The target is a homeobox domain-containing protein from the asterids, a group of flowering plants, and the sequence here may be just one domain of it. The site combines a helical surface with a flexible-looking loop rich in lysine and arginine.

Target sequence: MEGGSDDDQDGDDKPPKKKRYHRHTPQQIQELESLFKECPHPDEKQRLELSRRLCLETRQVKFWFQVK

The starting design is a 93-residue minibinder: PPRLSARERRRFRRLLRRAAEAIQDGDYAAALRIIRRIRRRMAPYSPHRVRRARRAYRRWRRHGASDEDSDRAMDYRWDVLDRLPDAVLHANQ

Predicted structure:
């Protein structure tokens, strides 16, 4: 009787090879967090600059600041 | 109309982060499950924005639910993440 499995079951049964799409590097995370301390609500120009510098799409930068 | 509390908003923001992490890890099924939970629970607070996110979510299920790693599939996935945070962040407005 499997009564206790509630959380991240998905991670425990993963297939041998899961194709991995681009994710934020530690350097990207560190830079985003540093900038968040200075400017929690960047405008579009600031987000575009970050997008270019971090090699992220503008929508990814916007999302990160929305949910941090 | 119900009002979303600060605690509930933080909880939804955390769920959004977990969905994005799943997308970044290529676990699109996990991301869909989290997004479905957010969509269903946010609907009373922000019905117009949730309805737009629901349409994007359905397009993702139809066209981007596979493990396909193409620009088009990623556009469907990110279209949901463009819209669902707006429902969470602008609830009560």
């Amino acid at each position: 009787m499997e009564g206790g499995s509630d959380d991240d079951q998905d991670g425990d049964d993963k297939p041998p090879k899961k194709k991995r799409y681009h994710r934020h590097t530690p350097q990207q995370i560190q830079e985003l967090e540093s900038l968040f301390k200075e400017c929690p609500h960047p405008d579009e120009k600031q987000r575009l600059e970050l997008s270019r510098r971090l090699c992220l799409e503008t929508r990814q930068v916007k999302f990160w600041f929305q949910v941090k | 109309p119900p009002r979303l509390s600060a605690r509930e908003r933080r909880r939804f923001r955390r769920l959004l982060r977990r969905a994005a992490e799943a997308i970044q890890d290529g676990d699109y099924a996990a991301a869909l499950r989290i997004i479905r939970r957010i969509r269903r629970r946010m609907a009373p607070y922000s019905p117009h924005r949730v309805r737009r996110a629901r349409r994007a979510y359905r397009r993702w299920r139809r066209h981007g639910a596979s493990d396909e790693d193409s620009d088009r599939a990623m556009d469907y996935r990110w279209d949901v993440l463009d819209r669902l945070p707006d429902a969470v962040l602008h609830a009560n407005q």

The site spans target residues K17 to R23 in the loop, R59, Q60, K62, F63, Q66 and V67 on the helix, and K68 just beyond. All structures and outcomes here are model predictions, not experimental results. Each variant is compared with the parent sequence, meaning the best design so far.

What happens when the binder takes Q to H at position 24, D to E at 25, M to I at 74 and W to Y at 78? The variant ranks lower, with no reliable pose. In the parent, Q24 and D25 meet the target's R23, M74 rests on its Y21, and W78 covers its R59, Q60 and F63. Even these fairly conservative changes may disturb the fit.

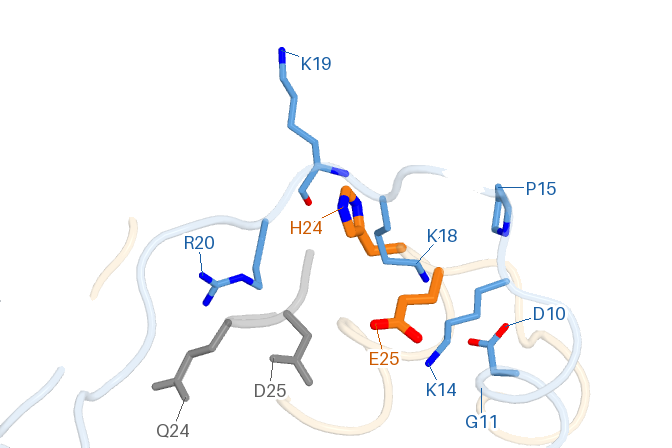
Positions 24 (Q to H) and 25 (D to E) on the earlier pose near target K18, K19 and R20, with old side chains gray, new ones orange and target residues blue. Dashes in these pictures mark polar contacts in a single prediction; the text counts only contacts that most of the models share.

How about A to L at position 20, M to E at 74, R to A at 83 and L to N at 89? This ranks far higher and becomes the parent sequence. L20 offers the target's F63 more hydrophobic surface than alanine does, and N89 swaps packing on target Q66 for a hydrogen bond to its backbone. E74 still lies against target Y21, despite the like charge of target E57 nearby, while position 83 makes no lasting contact. The pose shifts, adding packing on target Y21 and R23, so no single change can claim the gain.

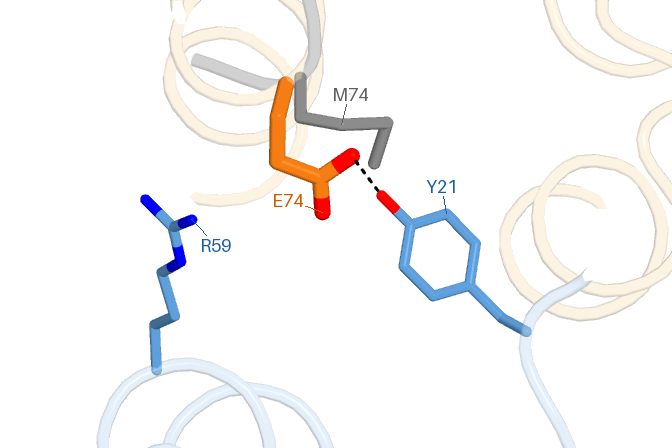
M to E at position 74 beside target Y21 and R59, with the old binder overlaid on the new pose.

What do L to I at position 16 and E to D at 21 do? They rank lower. I16 touches the target's F63 and V67 as leucine does. The shorter D21 keeps the salt bridge to target R23 but stops packing against it. The pose moves and binder D69 leaves target K18, so the cost may lie in a slightly poorer overall fit.

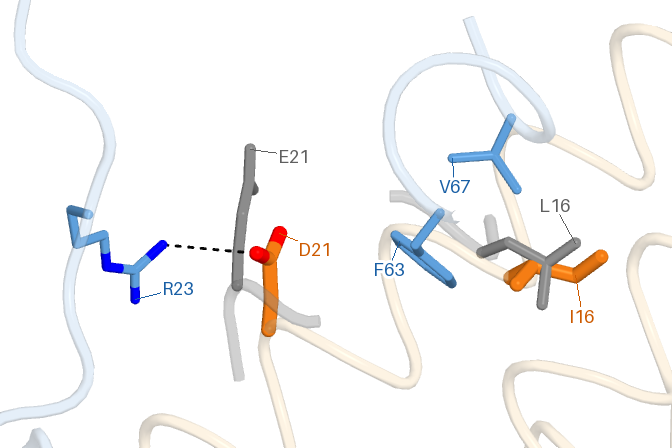
L to I at position 16 and E to D at 21, with target R23, F63 and V67.

And E to D at position 21 with E to W at 68 and P to Y at 85? The variant ranks far lower and has no dependable pose. The parent's E21 pairs with target R23, and its E68 has no steady partner. P85 sits against target F63, Q66 and V67, where a tyrosine may be too bulky.

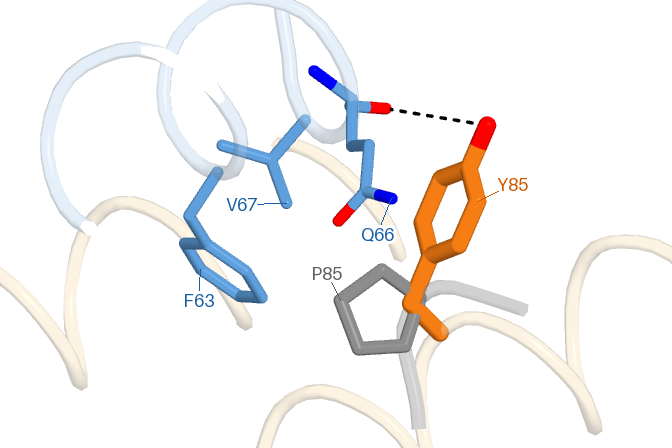
P to Y at position 85, with target F63, Q66 and V67.

How does the binder fare with L to V at position 20 and R to D at 77? It ranks far lower, and the model cannot place it with confidence. Valine is shorter and less suited to a helix than the leucine resting on target F63. R77 only grazes target Y21, so its contacts say little about the effect of reversing its charge.

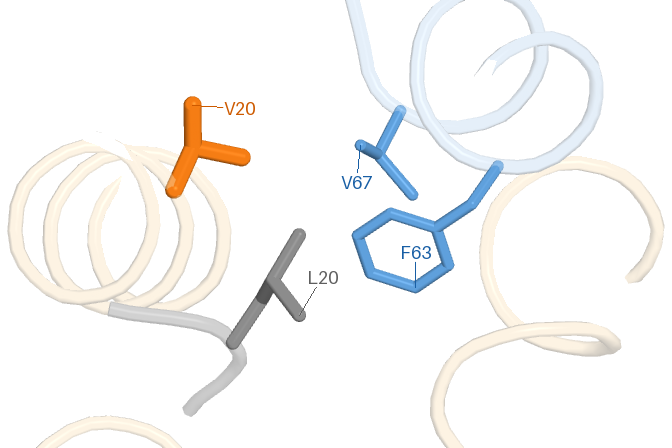
L to V at position 20 on the earlier pose, with target F63 and V67.

What comes of Q to S at position 24 and P to A at 85? This pair ranks higher and is carried forward. Q24 packs on the target's Y21 and R23, whereas S24 only brushes the loop. A85 keeps target F63 and Q66 but lets go of V67. These thinner contacts do not explain the gain, though replacing proline may steady the binder's fourth helix.

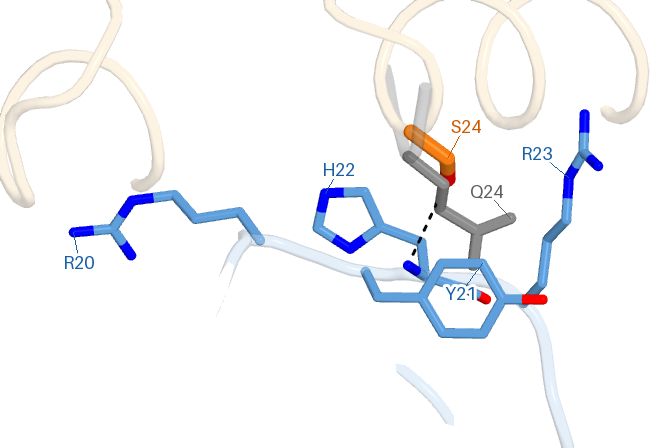
Q to S at position 24, beside target R20, Y21, H22 and R23.

What about L to K at position 16, L to Y at 20 and E to D at 21? The ranking falls far lower, with no trustworthy pose. Both parent leucines lie against the target's F63, while E21 hardly reaches its R23. A charge and a large ring probably suit that hydrophobic patch poorly.

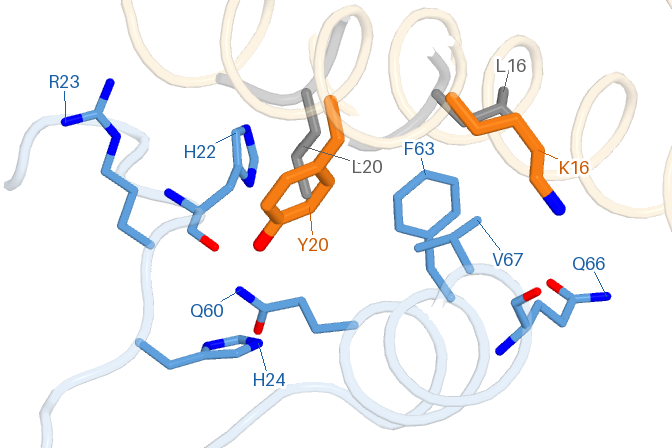
L to K at position 16 and L to Y at 20 on the earlier pose, near target H22, F63 and V67.

Where do R to Y at position 13 and D to G at 71 leave the design? It ranks far lower. Y13 still packs on target V67 but lacks arginine's hydrogen bond to the backbone of target Q66. Glycine gives up the salt bridge to target R20 and may loosen its own helix. The pose shifts, and binder D82 switches from target K62 to R59.

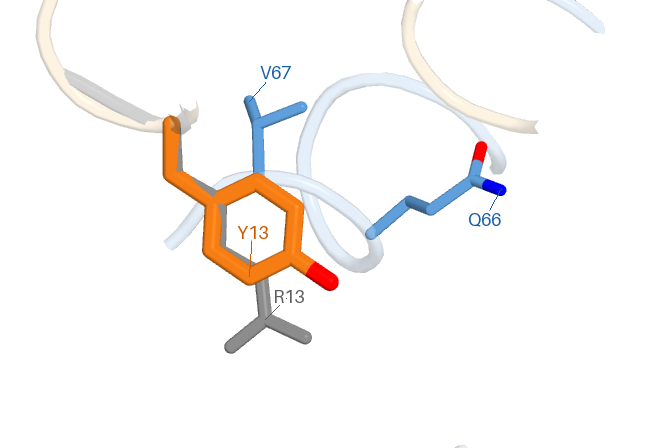
R to Y at position 13 by target Q66 and V67, with the old binder overlaid on the new pose.

What if we combine D to E at position 69, E to T at 74, W to D at 78 and D to N at 86? The result ranks far lower, without a convincing pose. In the parent, D69 and E74 hydrogen-bond to the target's loop, and D86 just grazes its Q66. W78 spans target H22, R59, Q60 and F63, a surface that a small, charged aspartate is unlikely to cover.

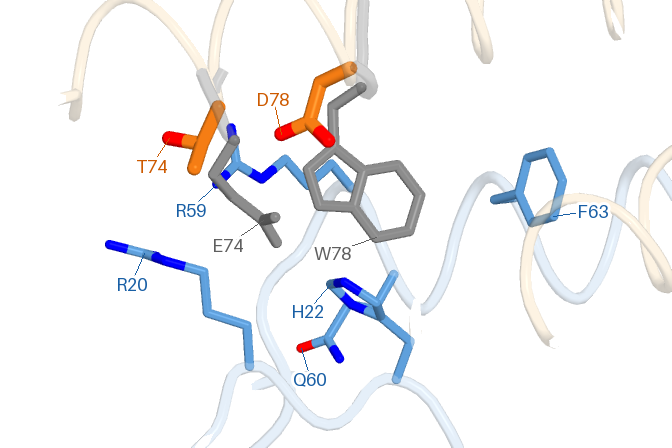
W to D at position 78 and E to T at 74 on the earlier pose, with target R20, H22, R59 and F63.

How do L to K at position 16, R to Y at 17 and E to R at 21 play out? They rank far lower, and no clear pose emerges. The changes remove the leucine on target F63 and V67, along with the arginine that bonds to V67's backbone. They also put a positive charge near target R23, which may repel it.

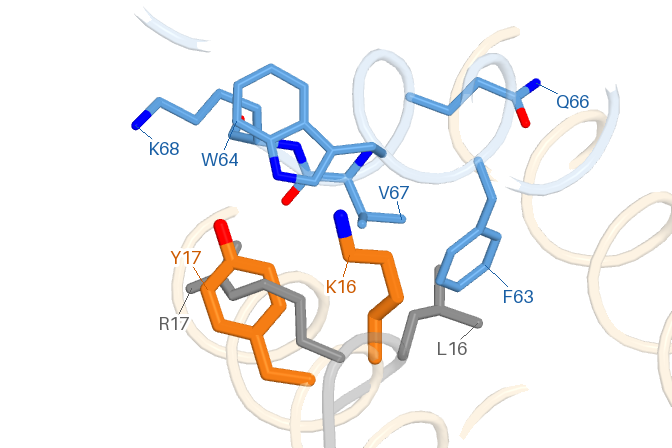
L to K at position 16 and R to Y at 17 on the earlier pose, with target F63, Q66 and V67.

What follows from D to V at position 25 and L to K at 81? This variant ranks far lower, its placement uncertain. Valine cannot form D25's salt bridge to target R23, and lysine brings a charge to where L81 meets target F63. Either mismatch could be responsible.

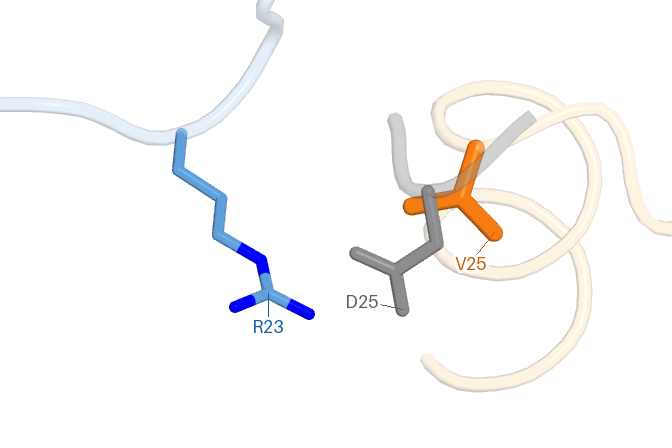
D to V at position 25 on the earlier pose, beside target R23.

What is the effect of L to Q at position 20, S to W at 70, E to Y at 74 and D to V at 86? Together they rank far lower. Q20 keeps target F63 but loses H22, and V86 stays marginal. W70 gains packing on target K19, while Y74 trades glutamate's contacts with target R20 and H22 for packing on Y21, E57 and R59. The shifted pose loses polar links to target R20 and Q66, which the added ring contacts apparently cannot offset.

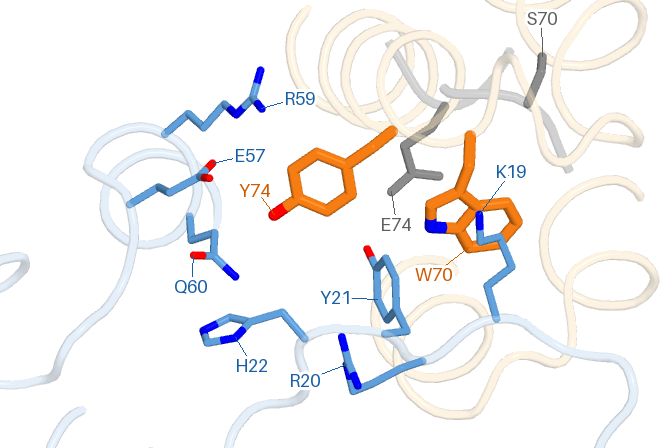
E to Y at position 74 and S to W at 70, with target K19, Y21, E57 and R59.

And R to L at position 13 with W to S at 78? Far lower is where this pair ranks. L13 retains target V67 but drops the hydrogen bond to Q66's backbone. S78 packs on target R59 and makes a backbone hydrogen bond with it, yet gives up tryptophan's reach to H22, Q60 and F63. Binder L16 also leaves target F63, suggesting a weakened hydrophobic center.

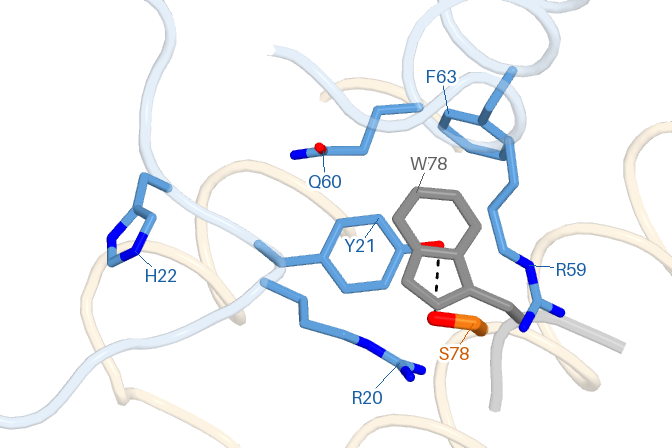
W to S at position 78, with target H22, R59, Q60 and F63.

What do we get from R to L at position 17, R to I at 77 and D to Q at 82? The design ranks far lower. L17 packs on target W64 and V67 but loses the bond to V67's backbone. I77 removes a like charge near target R20, while Q82 exchanges a salt bridge to target K62 for a hydrogen bond to Q66. The pose moves and other polar links break, plausibly outweighing the new packing.

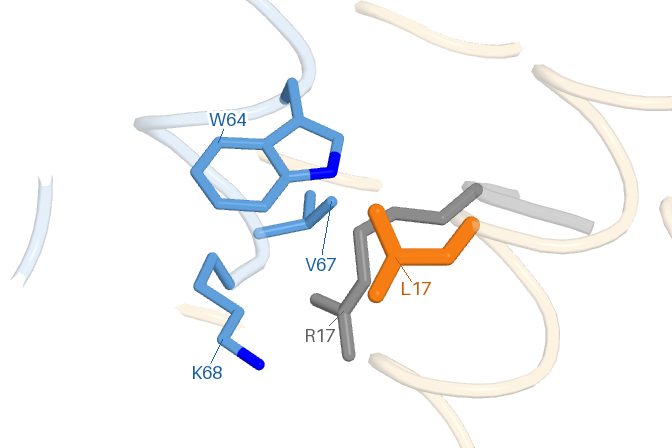
R to L at position 17 by target W64, V67 and K68, with the old binder overlaid on the new pose.

How about E to D at position 21, Y to F at 57 and D to T at 86? This ranks higher and takes over as the parent sequence. D21 forms a salt bridge and a backbone hydrogen bond with target R23, which E21 hardly reaches. T86 turns a glancing contact with target Q66 into a hydrogen bond, and position 57 stays off the interface. Binder S24 and E74 also gain bonds to the loop, though D71 loses target R20. D21 appears in lower-ranked variants too, so its value probably depends on the accompanying changes.

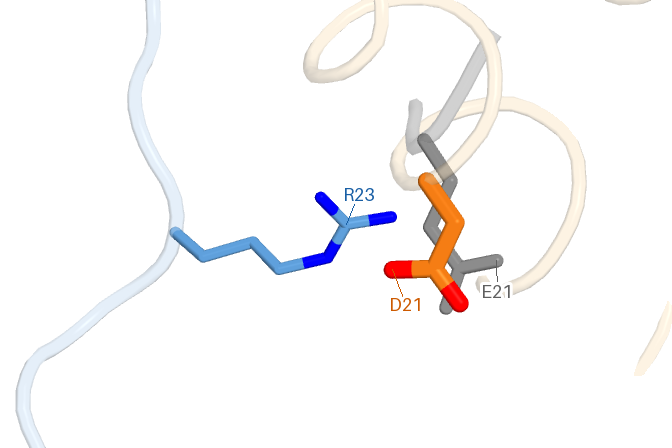
E to D at position 21, beside target R23.

What happens with D to E at position 21, H to R at 48 and L to F at 81? The variant ranks far lower. E21 merely packs on target R23, without aspartate's polar links. F81 touches target F63 as leucine does, and position 48 has no steady contact. The pose shifts, costing the hydrogen bonds from binder S24 and R13. The longer acid or the bulkier ring could be the cause.

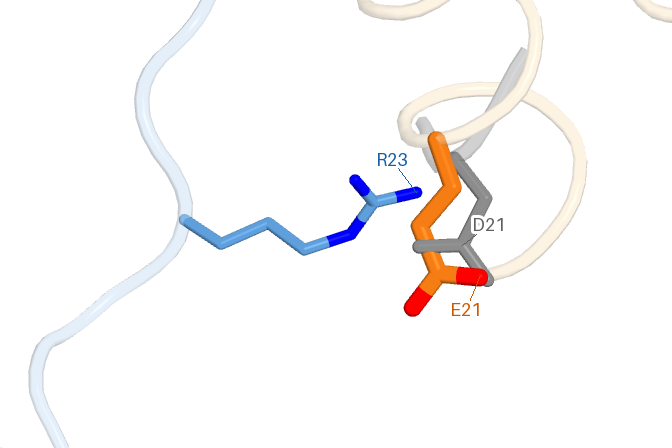
D to E at position 21 by target R23, with the old binder overlaid on the new pose.

What about G to D at position 26, D to E at 75, W to D at 78 and A to L at 85? These rank far lower, leaving the pose unresolved. The parent's G26 only skims target R20, but its D75 bridges to target K19 and R59. Lengthening that acid, losing tryptophan's broad packing and enlarging the residue against target F63 and Q66 could each contribute.

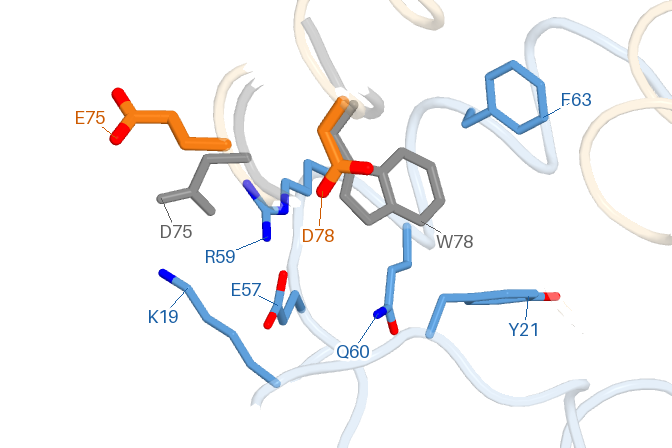
W to D at position 78 and D to E at 75 on the earlier pose, with target K19, Y21, R59 and F63.

The best design overall is the variant that adds D21, F57 and T86 to the earlier retained changes. It ranks far higher than the start and has a confidently predicted interface.

Final sequence: PPRLSARERRRFRRLLRRALDAISDGDYAAALRIIRRIRRRMAPYSPHRVRRARRAFRRWRRHGASDEDSDRAEDYRWDVLDALATAVNHANQ

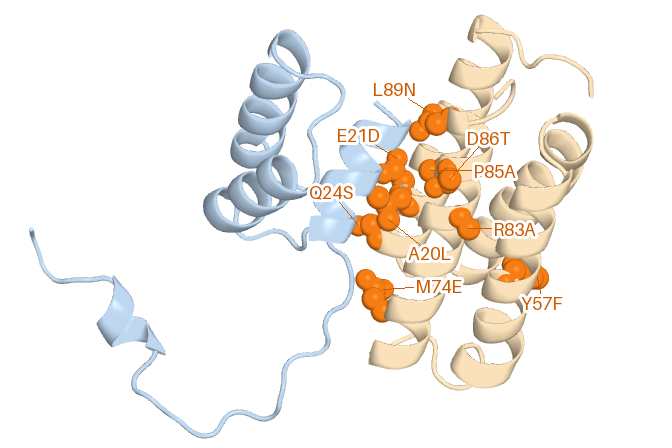
The final complex, with the target pale blue, the binder pale orange and side chains that differ from the start as orange spheres.

So what does this target want? Changes always come in groups, so the lessons for single positions are inferences. The predictions favor a hydrophobic center around target F63, built from binder leucines at 16, 20 and 81, a tryptophan at 78 and a small alanine at 85. Beside it, they favor arginines at 13 and 17, threonine at 86 and asparagine at 89, which hydrogen-bond to target Q66 and V67.

The target's basic residues are best met by polar and acidic partners: binder D21, S24 and D25 for R23, E74 along the loop, D75 for K19 and R59, and D82 for K62. The predictions disfavor putting charges into the hydrophobic center, replacing W78, enlarging position 85, and trading hydrogen bonds or salt bridges for packing alone.